Side-chain substitutions in a nanobody against an RpiR-type protein

The target was an HTH rpiR-type domain-containing protein from Lentibacillus sp. CBA3610.

Target sequence: MDVVNHFNDNTINLTVLMEQYKNTFTKSEQKLYNYITNNFEQIVYQSLTEIAIDCQVGEATVLRFCRKLGYKGYQEFKLALARELLVREKKRQ

Starting nanobody, numbered sequentially along the chain: QVQLQESGGGLVQPGGSLRLSCAASGSISSIHVAGWYRQPPGKQREWVATILKEGPTDYADSVKGRFAISRDNAKNTVYLQMNDLKPEDTAVYYCNALRSNRFSWGQGTQVTVSS

Structure prediction before any mutation:
């Protein structure tokens, strides 16, 4: 029995979701995907503007990426990411 | 690392209300994610609600429309307002919070919804 099943968490795993869509990403969306993958634990601290600047993409690109994944916008994406941070912490133990 | 203490649990009749409090050590303004989880009798801990520092909230489907998570920076406290309580809401309720890339948990407060 692995540690992930200790929580009755029925939310979608964000990492799996992004992997499912990655072949559909435009060049700009690929930059954002790579940034998120390499900086996952920092995203929750960043505003829409901050992540757009760090990725060198427009805010519209960030919003389009989130909507492609099925989220209403960046804040809904961050809510999903925040819950996955807890899952990742448990796995590292 | 933040220390968290839940309070406000108790025995309540179906249809009643309770407000849970989660007091945080230090300033809550540095807490970017806070949440409530619950562990019903004989079951695993399950997610209830999440609030981001910026204000956005999300809820499990089973409590949406009945429960409200909030935070009060002046009191260094996260709240869970629980309305229209049902026997299925009986559980130990835990808060957690993310500070400095680490989650901390409180020790829990018992909520019992029974006739």
């Amino acid at each position: 029995m692995d540690v992930v099943n200790h929580f009755n968490d029925n939310t979608i795993n964000l990492t799996v979701l992004m992997e499912q869509y990655k072949n559909t990403f435009t060049k700009s969306e690929q930059k954002l995907y790579n940034y998120i993958t390499n900086n996952f634990e920092q995203i929750v601290y960043q505003s829409l503007t901050e992540i757009a600047i760090d990725c060198q993409v427009g805010e519209a690109t960030v919003l389009r990426f989130c909507r492609k994944l099925g989220y209403k916008g960046y804040q809904e994406f961050k809510l999903a990411l925040a819950r996955e941070l807890l899952v990742r912490e448990k796995k590292r133990q | 690392q933040v220390q968290l203490q839940e309070s406000g649990g108790g025995l309540v009749q179906p249809g009643g209300s309770l407000r849970l409090s989660c007091a945080a050590s230090g300033s809550i303004s540095s807490i970017h994610v806070a949440g409530w989880y619950r562990q019903p009798p004989g079951k695993q801990r399950e997610w209830v609600a999440t609030i981001l520092k910026e204000g956005p909230t999300d809820y499990a489907d089973s409590v949406k429309g009945r429960f409200a998570i909030s935070r009060d920076n002046a009191k260094n406290t996260v709240y869970l307002q629980m309305n229209d309580l049902k026997p299925e809401d009986t559980a130990v309720y835990y808060c957690n919070a993310l500070r400095s890339n680490r989650f901390s948990w409180g020790q829990g407060t018992q909520v019992t919804v029974s006739s």

All structures and outcomes here were computed, and none was checked by experiment.

Round 1 made V33L, D58Q and S100L in the starting nanobody, which served as the reference, the best design so far. The predicted result was a large setback. In the reference, V33 of CDR1 lay against target A82, D58 of CDR2 met target L79, and S100 of CDR3 only grazed target Y45. The variant could not be placed reliably on the target. All three side chains had grown, so crowding was possible, but no single substitution could be blamed.

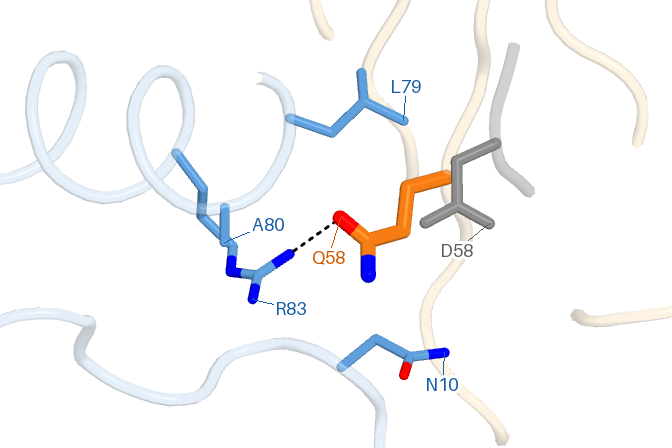
D58Q near target N10, L79, A80 and R83, with the old side chain in gray, the new one in orange and target residues in blue. Only one of the repeated predictions is pictured each time, with dashes for its possible hydrogen bonds; some don't hold up in repeat predictions, and the text doesn't count them.

Round 2 made N96Y in CDR3, which appeared to leave predicted affinity higher. The asparagine had scarcely reached target L86, whereas the tyrosine packed against it, and an aromatic ring plausibly covered the leucine better than a short polar amide could. Nearby, binder R45, L98 and W105 gained contacts with target K90, Y45 and E89, respectively. Binder Y37 and W105 left L86, and F103 lost its backbone hydrogen bond to E89. The variant became the reference.

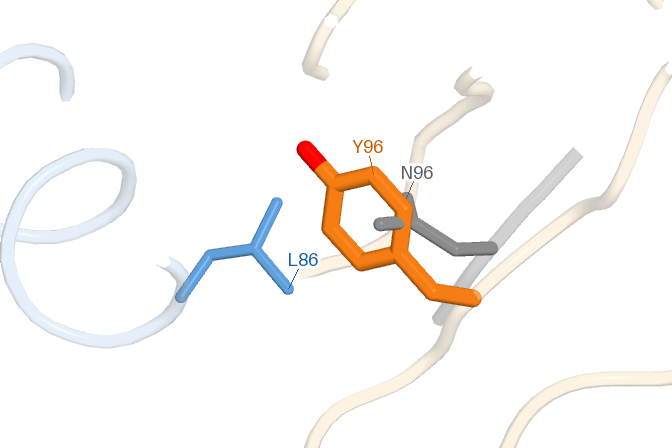
N96Y beside target L86.

Round 3 combined H32Y in CDR1 with N101G and F103W in CDR3, giving what was likely a better binder in the model. Y32 lay against target Y45, as the histidine had. G101 gave up the asparagine's side-chain hydrogen bond and packing with Y45 but kept the backbone hydrogen bond. W103 offered a broader ring to the same target residues as before, L85, L86 and E89. In the framework, Y37 gained a hydrogen bond to target K90 and W105 returned to L86. The larger rings may have buried more surface, though this round did not separate their effects. All three substitutions were carried forward.

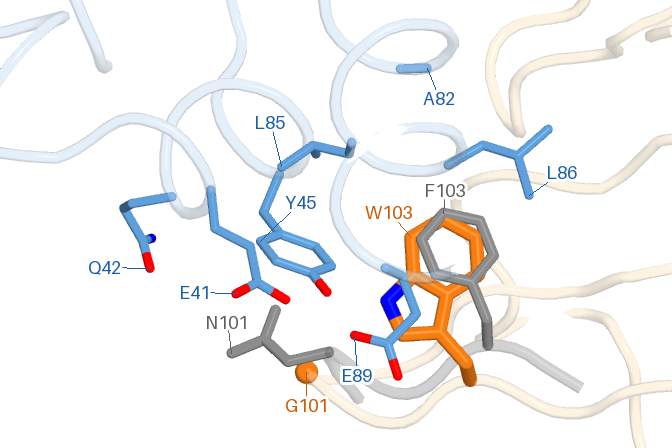
F103W and N101G with target E41, Q42, Y45, A82, L85, L86 and E89.

Round 4 made P56S in CDR2, with R99W and W103Y in CDR3. Together they amounted to a large predicted setback. The proline had touched target Q75 and L79, while the serine kept only L79. R99 had been marginal to target Y45, and W99 found no lasting partner. Y103 still met L85, L86 and E89. Binder L98 gained target V44, but binder R45 lost both its packing on target F7 and its backbone hydrogen bond with N8. The cost could not be assigned to one position, and the reference stood.

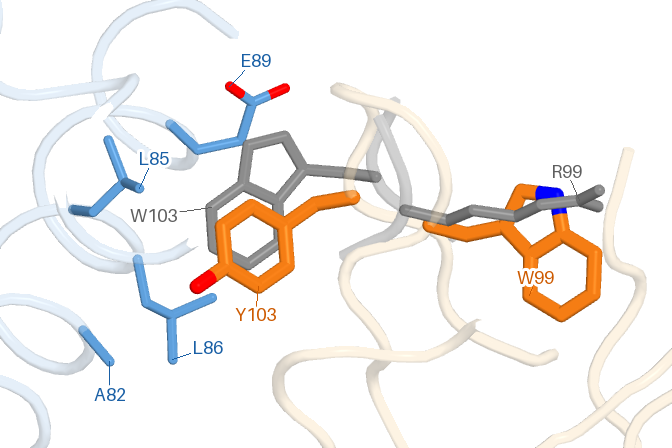
W103Y and R99W, shown with target A82, L85, L86 and E89.

Round 5 made E54D and P56Y in CDR2 and the reversion Y96N. These seemed to leave predicted affinity far lower, and no dependable complex emerged. In the reference, E54 formed a salt bridge with target K78, P56 lay on Q75 and L79, and Y96 covered L86. Aspartate keeps the charge but shortens the reach, and tyrosine needs much more room than proline. Either could have added to the cost of undoing round 2. None was kept.

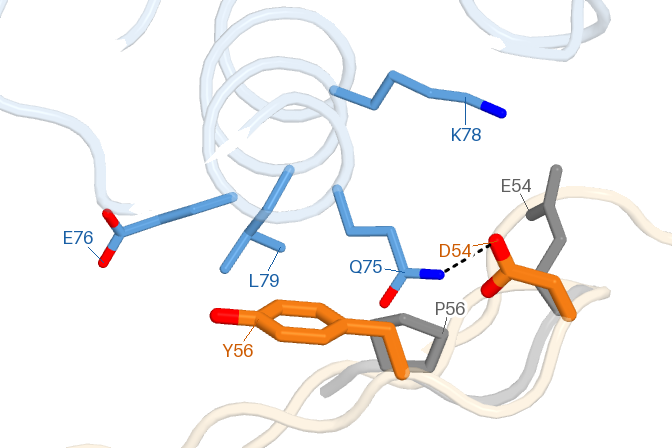
P56Y and E54D near target Q75, E76, K78 and L79.

Round 6 made W103P alone, yielding a binder expected to be much poorer than the reference. The proline retained target L86 and E89 but no longer reached L85. The nanobody shifted on the target, and although binder L98 took up L85, Y37 lost its contacts with target F7 and K90, including the hydrogen bond. Proline both removes the broad ring and constrains the backbone, and either effect could have unsettled CDR3. Tryptophan was retained.

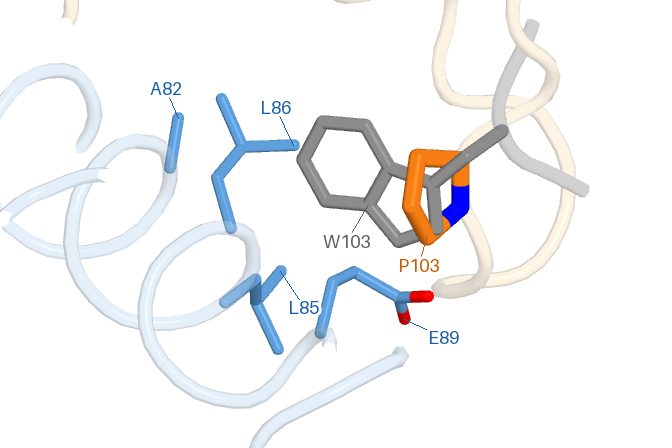
W103P with target A82, L85, L86 and E89.

Round 7 brought together Y96N, R99W and W103Y, and the computed outcome was a large setback. N96 still touched target L86, and W99, like the arginine, only brushed Y45. Y103 kept E89 but lost both L85 and L86. Binder L98 again moved onto L85 while Y37 lost target F7 and K90. Shrinking two side chains around L86 probably weakened that hydrophobic cluster, although R99W could also have contributed. The reference was unchanged.

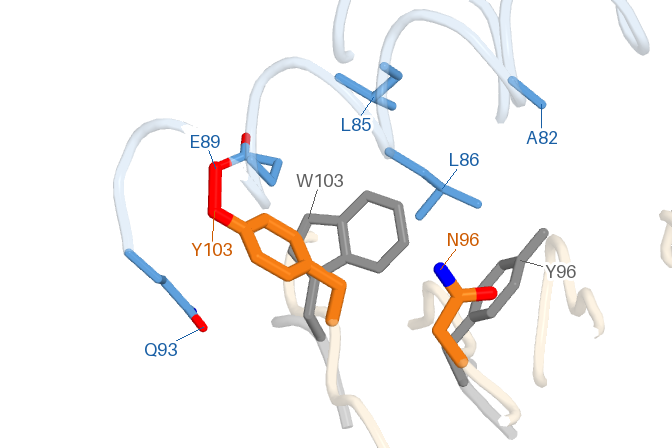
W103Y and Y96N with target A82, L85, L86, E89 and Q93.

Round 8 made P56N, S100F and G101R, which appeared to raise predicted affinity. N56 kept the proline's contact with target Q75 and gave up L79. F100 packed on target Y45, which the serine had hardly touched, and R101 preserved the backbone hydrogen bond to that tyrosine. The new ring-to-ring contact was an attractive explanation, but S100F was never tested alone. The variant became the reference with all three substitutions.

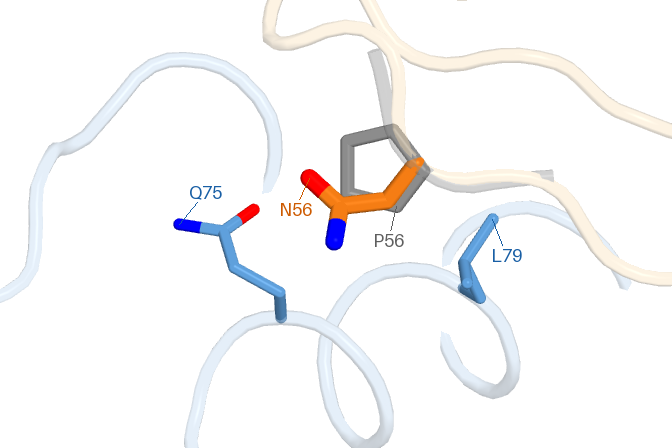
P56N beside target Q75 and L79.

Round 9 made the reversion W103F, producing what was likely a much poorer binder in the model. Phenylalanine touched the same target residues as tryptophan, L85, L86 and E89, so its list of partners did not explain the loss. Elsewhere, binder W105 left L86, and R101 replaced F100 in packing on target Y45. The larger indole ring may have filled the site more completely and supported its neighbors. W103 stayed.

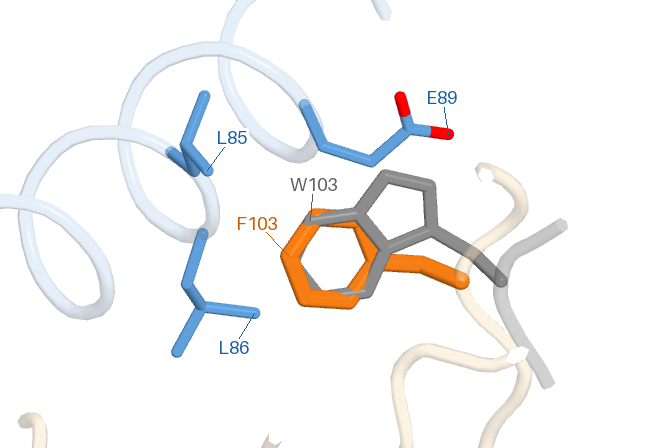
W103F against target L85, L86 and E89.

Round 10 made Y32L in CDR1, a predicted setback. Leucine still touched target Y45, but binder L98 lost its own contact with that residue. A flat ring at position 32 may have organized the packing around Y45 better than a branched aliphatic side chain. The reference kept its tyrosine.

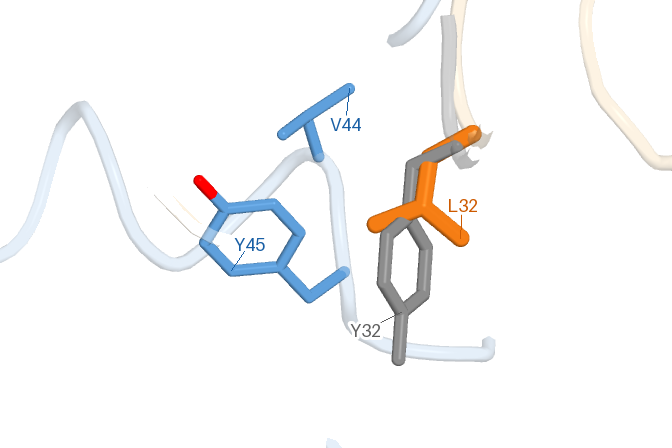
Y32L near target V44 and Y45.

Round 11 made Y32F, L52Y and E54A, which seemed to leave predicted affinity far lower. In the reference, Y32 met target Y45, L52 of CDR2 lay against K78 and L79, and E54 touched Q75 while pairing with K78. The variant had no credible binding arrangement. It had lost a hydroxyl group, gained bulk at position 52 and given up the charge needed for the salt bridge, and these effects could not be separated. All three were discarded.

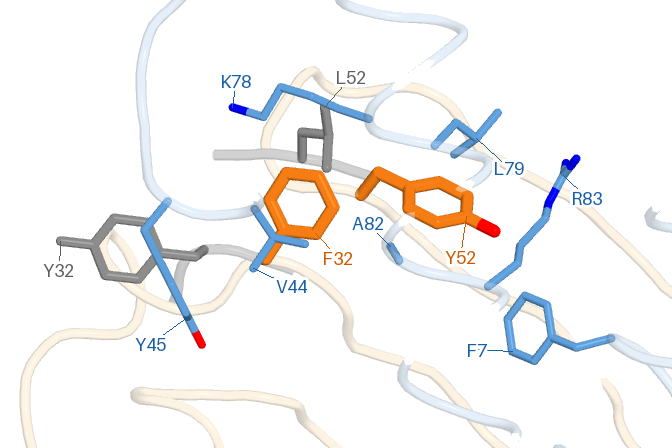
L52Y and Y32F with target F7, V44, Y45, K78, L79, A82 and R83.

Round 12 made Y96V, giving a binder expected to be poorer than the reference. Valine still touched target L86, but the nanobody settled differently. Binder V33 and T50 moved onto L86, and binder R45 gained a backbone hydrogen bond to target K90. Meanwhile Y37 and R45 both lost target F7, and Y37 lost its hydrogen bond to K90. Since tyrosine had now outperformed both asparagine and valine, its size and shape probably mattered more than hydrophobicity alone. Y96 was retained.

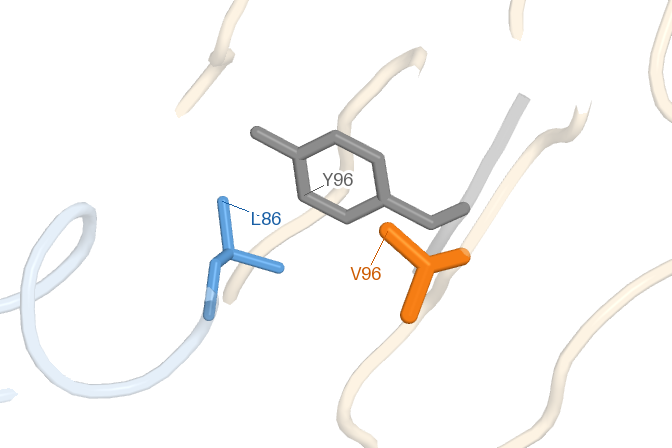
Y96V beside target L86.

Round 13 made E54L and T57V in CDR2, together with Y96L. The prediction was a large setback. L54 made no consistent contact, forfeiting target Q75 and the K78 salt bridge, while V57 remained as peripheral to L79 as the threonine had been. L96 left target L86 for E89 and K90. The nanobody shifted much as in round 12, with V33 and T50 moving onto L86, Y37 and R45 losing F7, and the Y37 hydrogen bond disappearing. Binder N56 also gained L79. The missing ring and the missing charge were both plausible causes, and the reference stood.

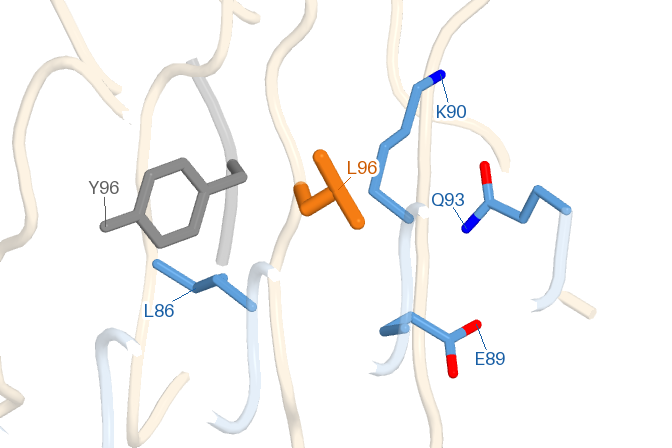
Y96L with target L86, E89, K90 and Q93.

Round 14 made R101Q in CDR3, which appeared to leave predicted affinity about where it was. Both residues formed a hydrogen bond to target Y45 through the backbone, as asparagine and glycine had earlier. An interaction made by the main chain can survive many side chains, and the positive charge seemed to add little. With no clear gain, R101 stayed.

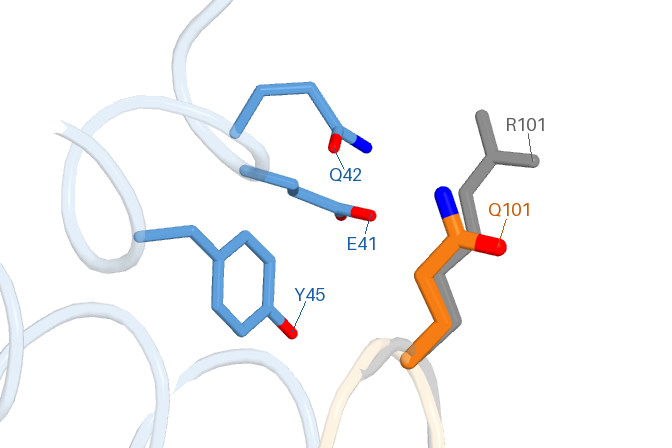
R101Q near target E41, Q42 and Y45.

Round 15 made L52F alone, and the model indicated a much poorer binder. The leucine had packed against target K78 and L79, whereas the phenylalanine variant found no convincing placement. Tyrosine here had accompanied the same result in round 11, suggesting that the space accepted leucine but not a rigid aromatic ring. L52 was retained.

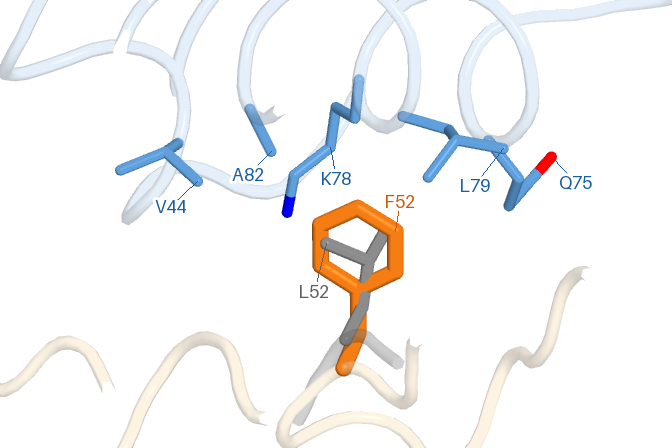
L52F among target V44, Q75, K78, L79 and A82.

Round 16 combined Y32L, T57I and R99Y, for a large predicted setback. L32 still met target Y45, I57 stayed at the fringe of L79, and Y99 lacked even the arginine's faint contact with Y45. Binder F100 gave way to R101 on Y45, and W105 left L86, while binder Q44 gained target V3 and N8. Y32L had been unfavorable alone, and the greater loss here suggested a further cost from one or both of the other substitutions. None was carried forward.

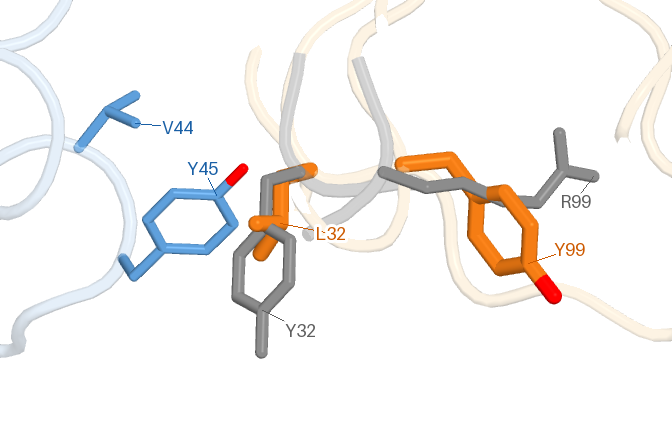
Y32L and R99Y, shown with target V44 and Y45.

Round 17 made D58S in CDR2, which seemed to leave predicted affinity essentially unchanged. Serine touched target L79 just as aspartate had. A carboxylate offers little to a leucine, so the contact apparently did not depend on charge. The reference kept D58.

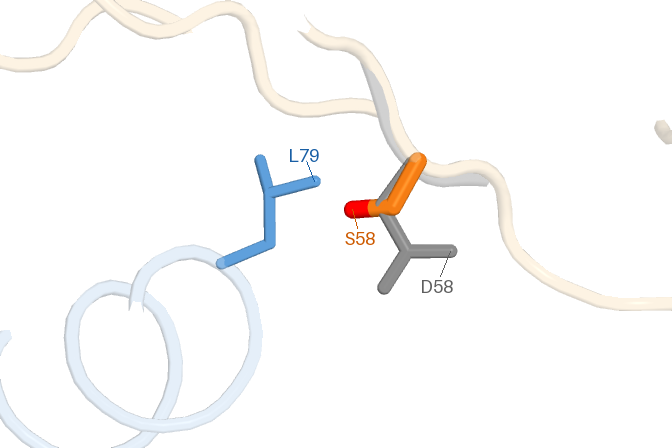
D58S beside target L79.

The best design overall was the one from round 8. It carried H32Y, P56N, N96Y, S100F, N101R and F103W relative to the start, ranked far above it in the predictions, and had a confidently modelled interface.

Final sequence: QVQLQESGGGLVQPGGSLRLSCAASGSISSIYVAGWYRQPPGKQREWVATILKEGNTDYADSVKGRFAISRDNAKNTVYLQMNDLKPEDTAVYYCYALRFRRWSWGQGTQVTVSS

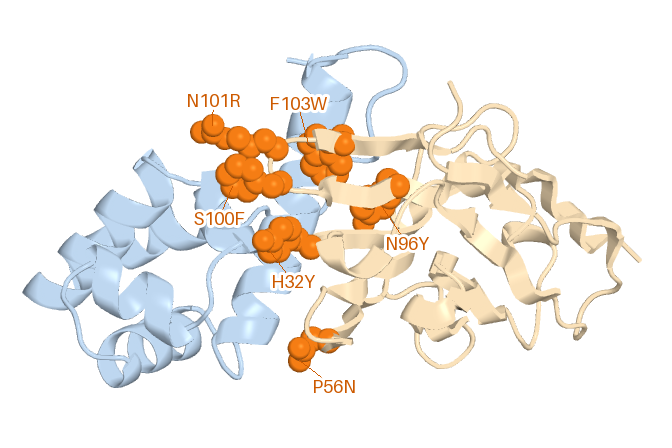
The final complex, with the target in pale blue, the binder in pale orange and side chains that differ from the start as orange spheres.

The predictions favored large aromatic side chains against the target helix bearing L85, L86 and E89, specifically tyrosine at binder position 96 and tryptophan at 103, flanked by W105. Smaller replacements did worse even when they touched the same residues. Around target Y45, the favored arrangement was Y32, L98 and F100, with the ring at 32 the best supported by direct comparison, plus a backbone hydrogen bond from position 101. Framework Y37 and R45 held target F7 and K90, contacts that several poorer variants lost in part.

Near target K78 and L79, the predictions favored leucine at binder position 52 and argued against an aromatic ring there. E54 and its salt bridge appeared worth preserving, although it was only ever replaced alongside other residues. Aromatic residues at 99 made no useful contact, whereas glutamine at 101 and serine at 58 were tolerated. Added bulk was therefore favored only at particular sites, where a ring could lie against the target without apparent crowding.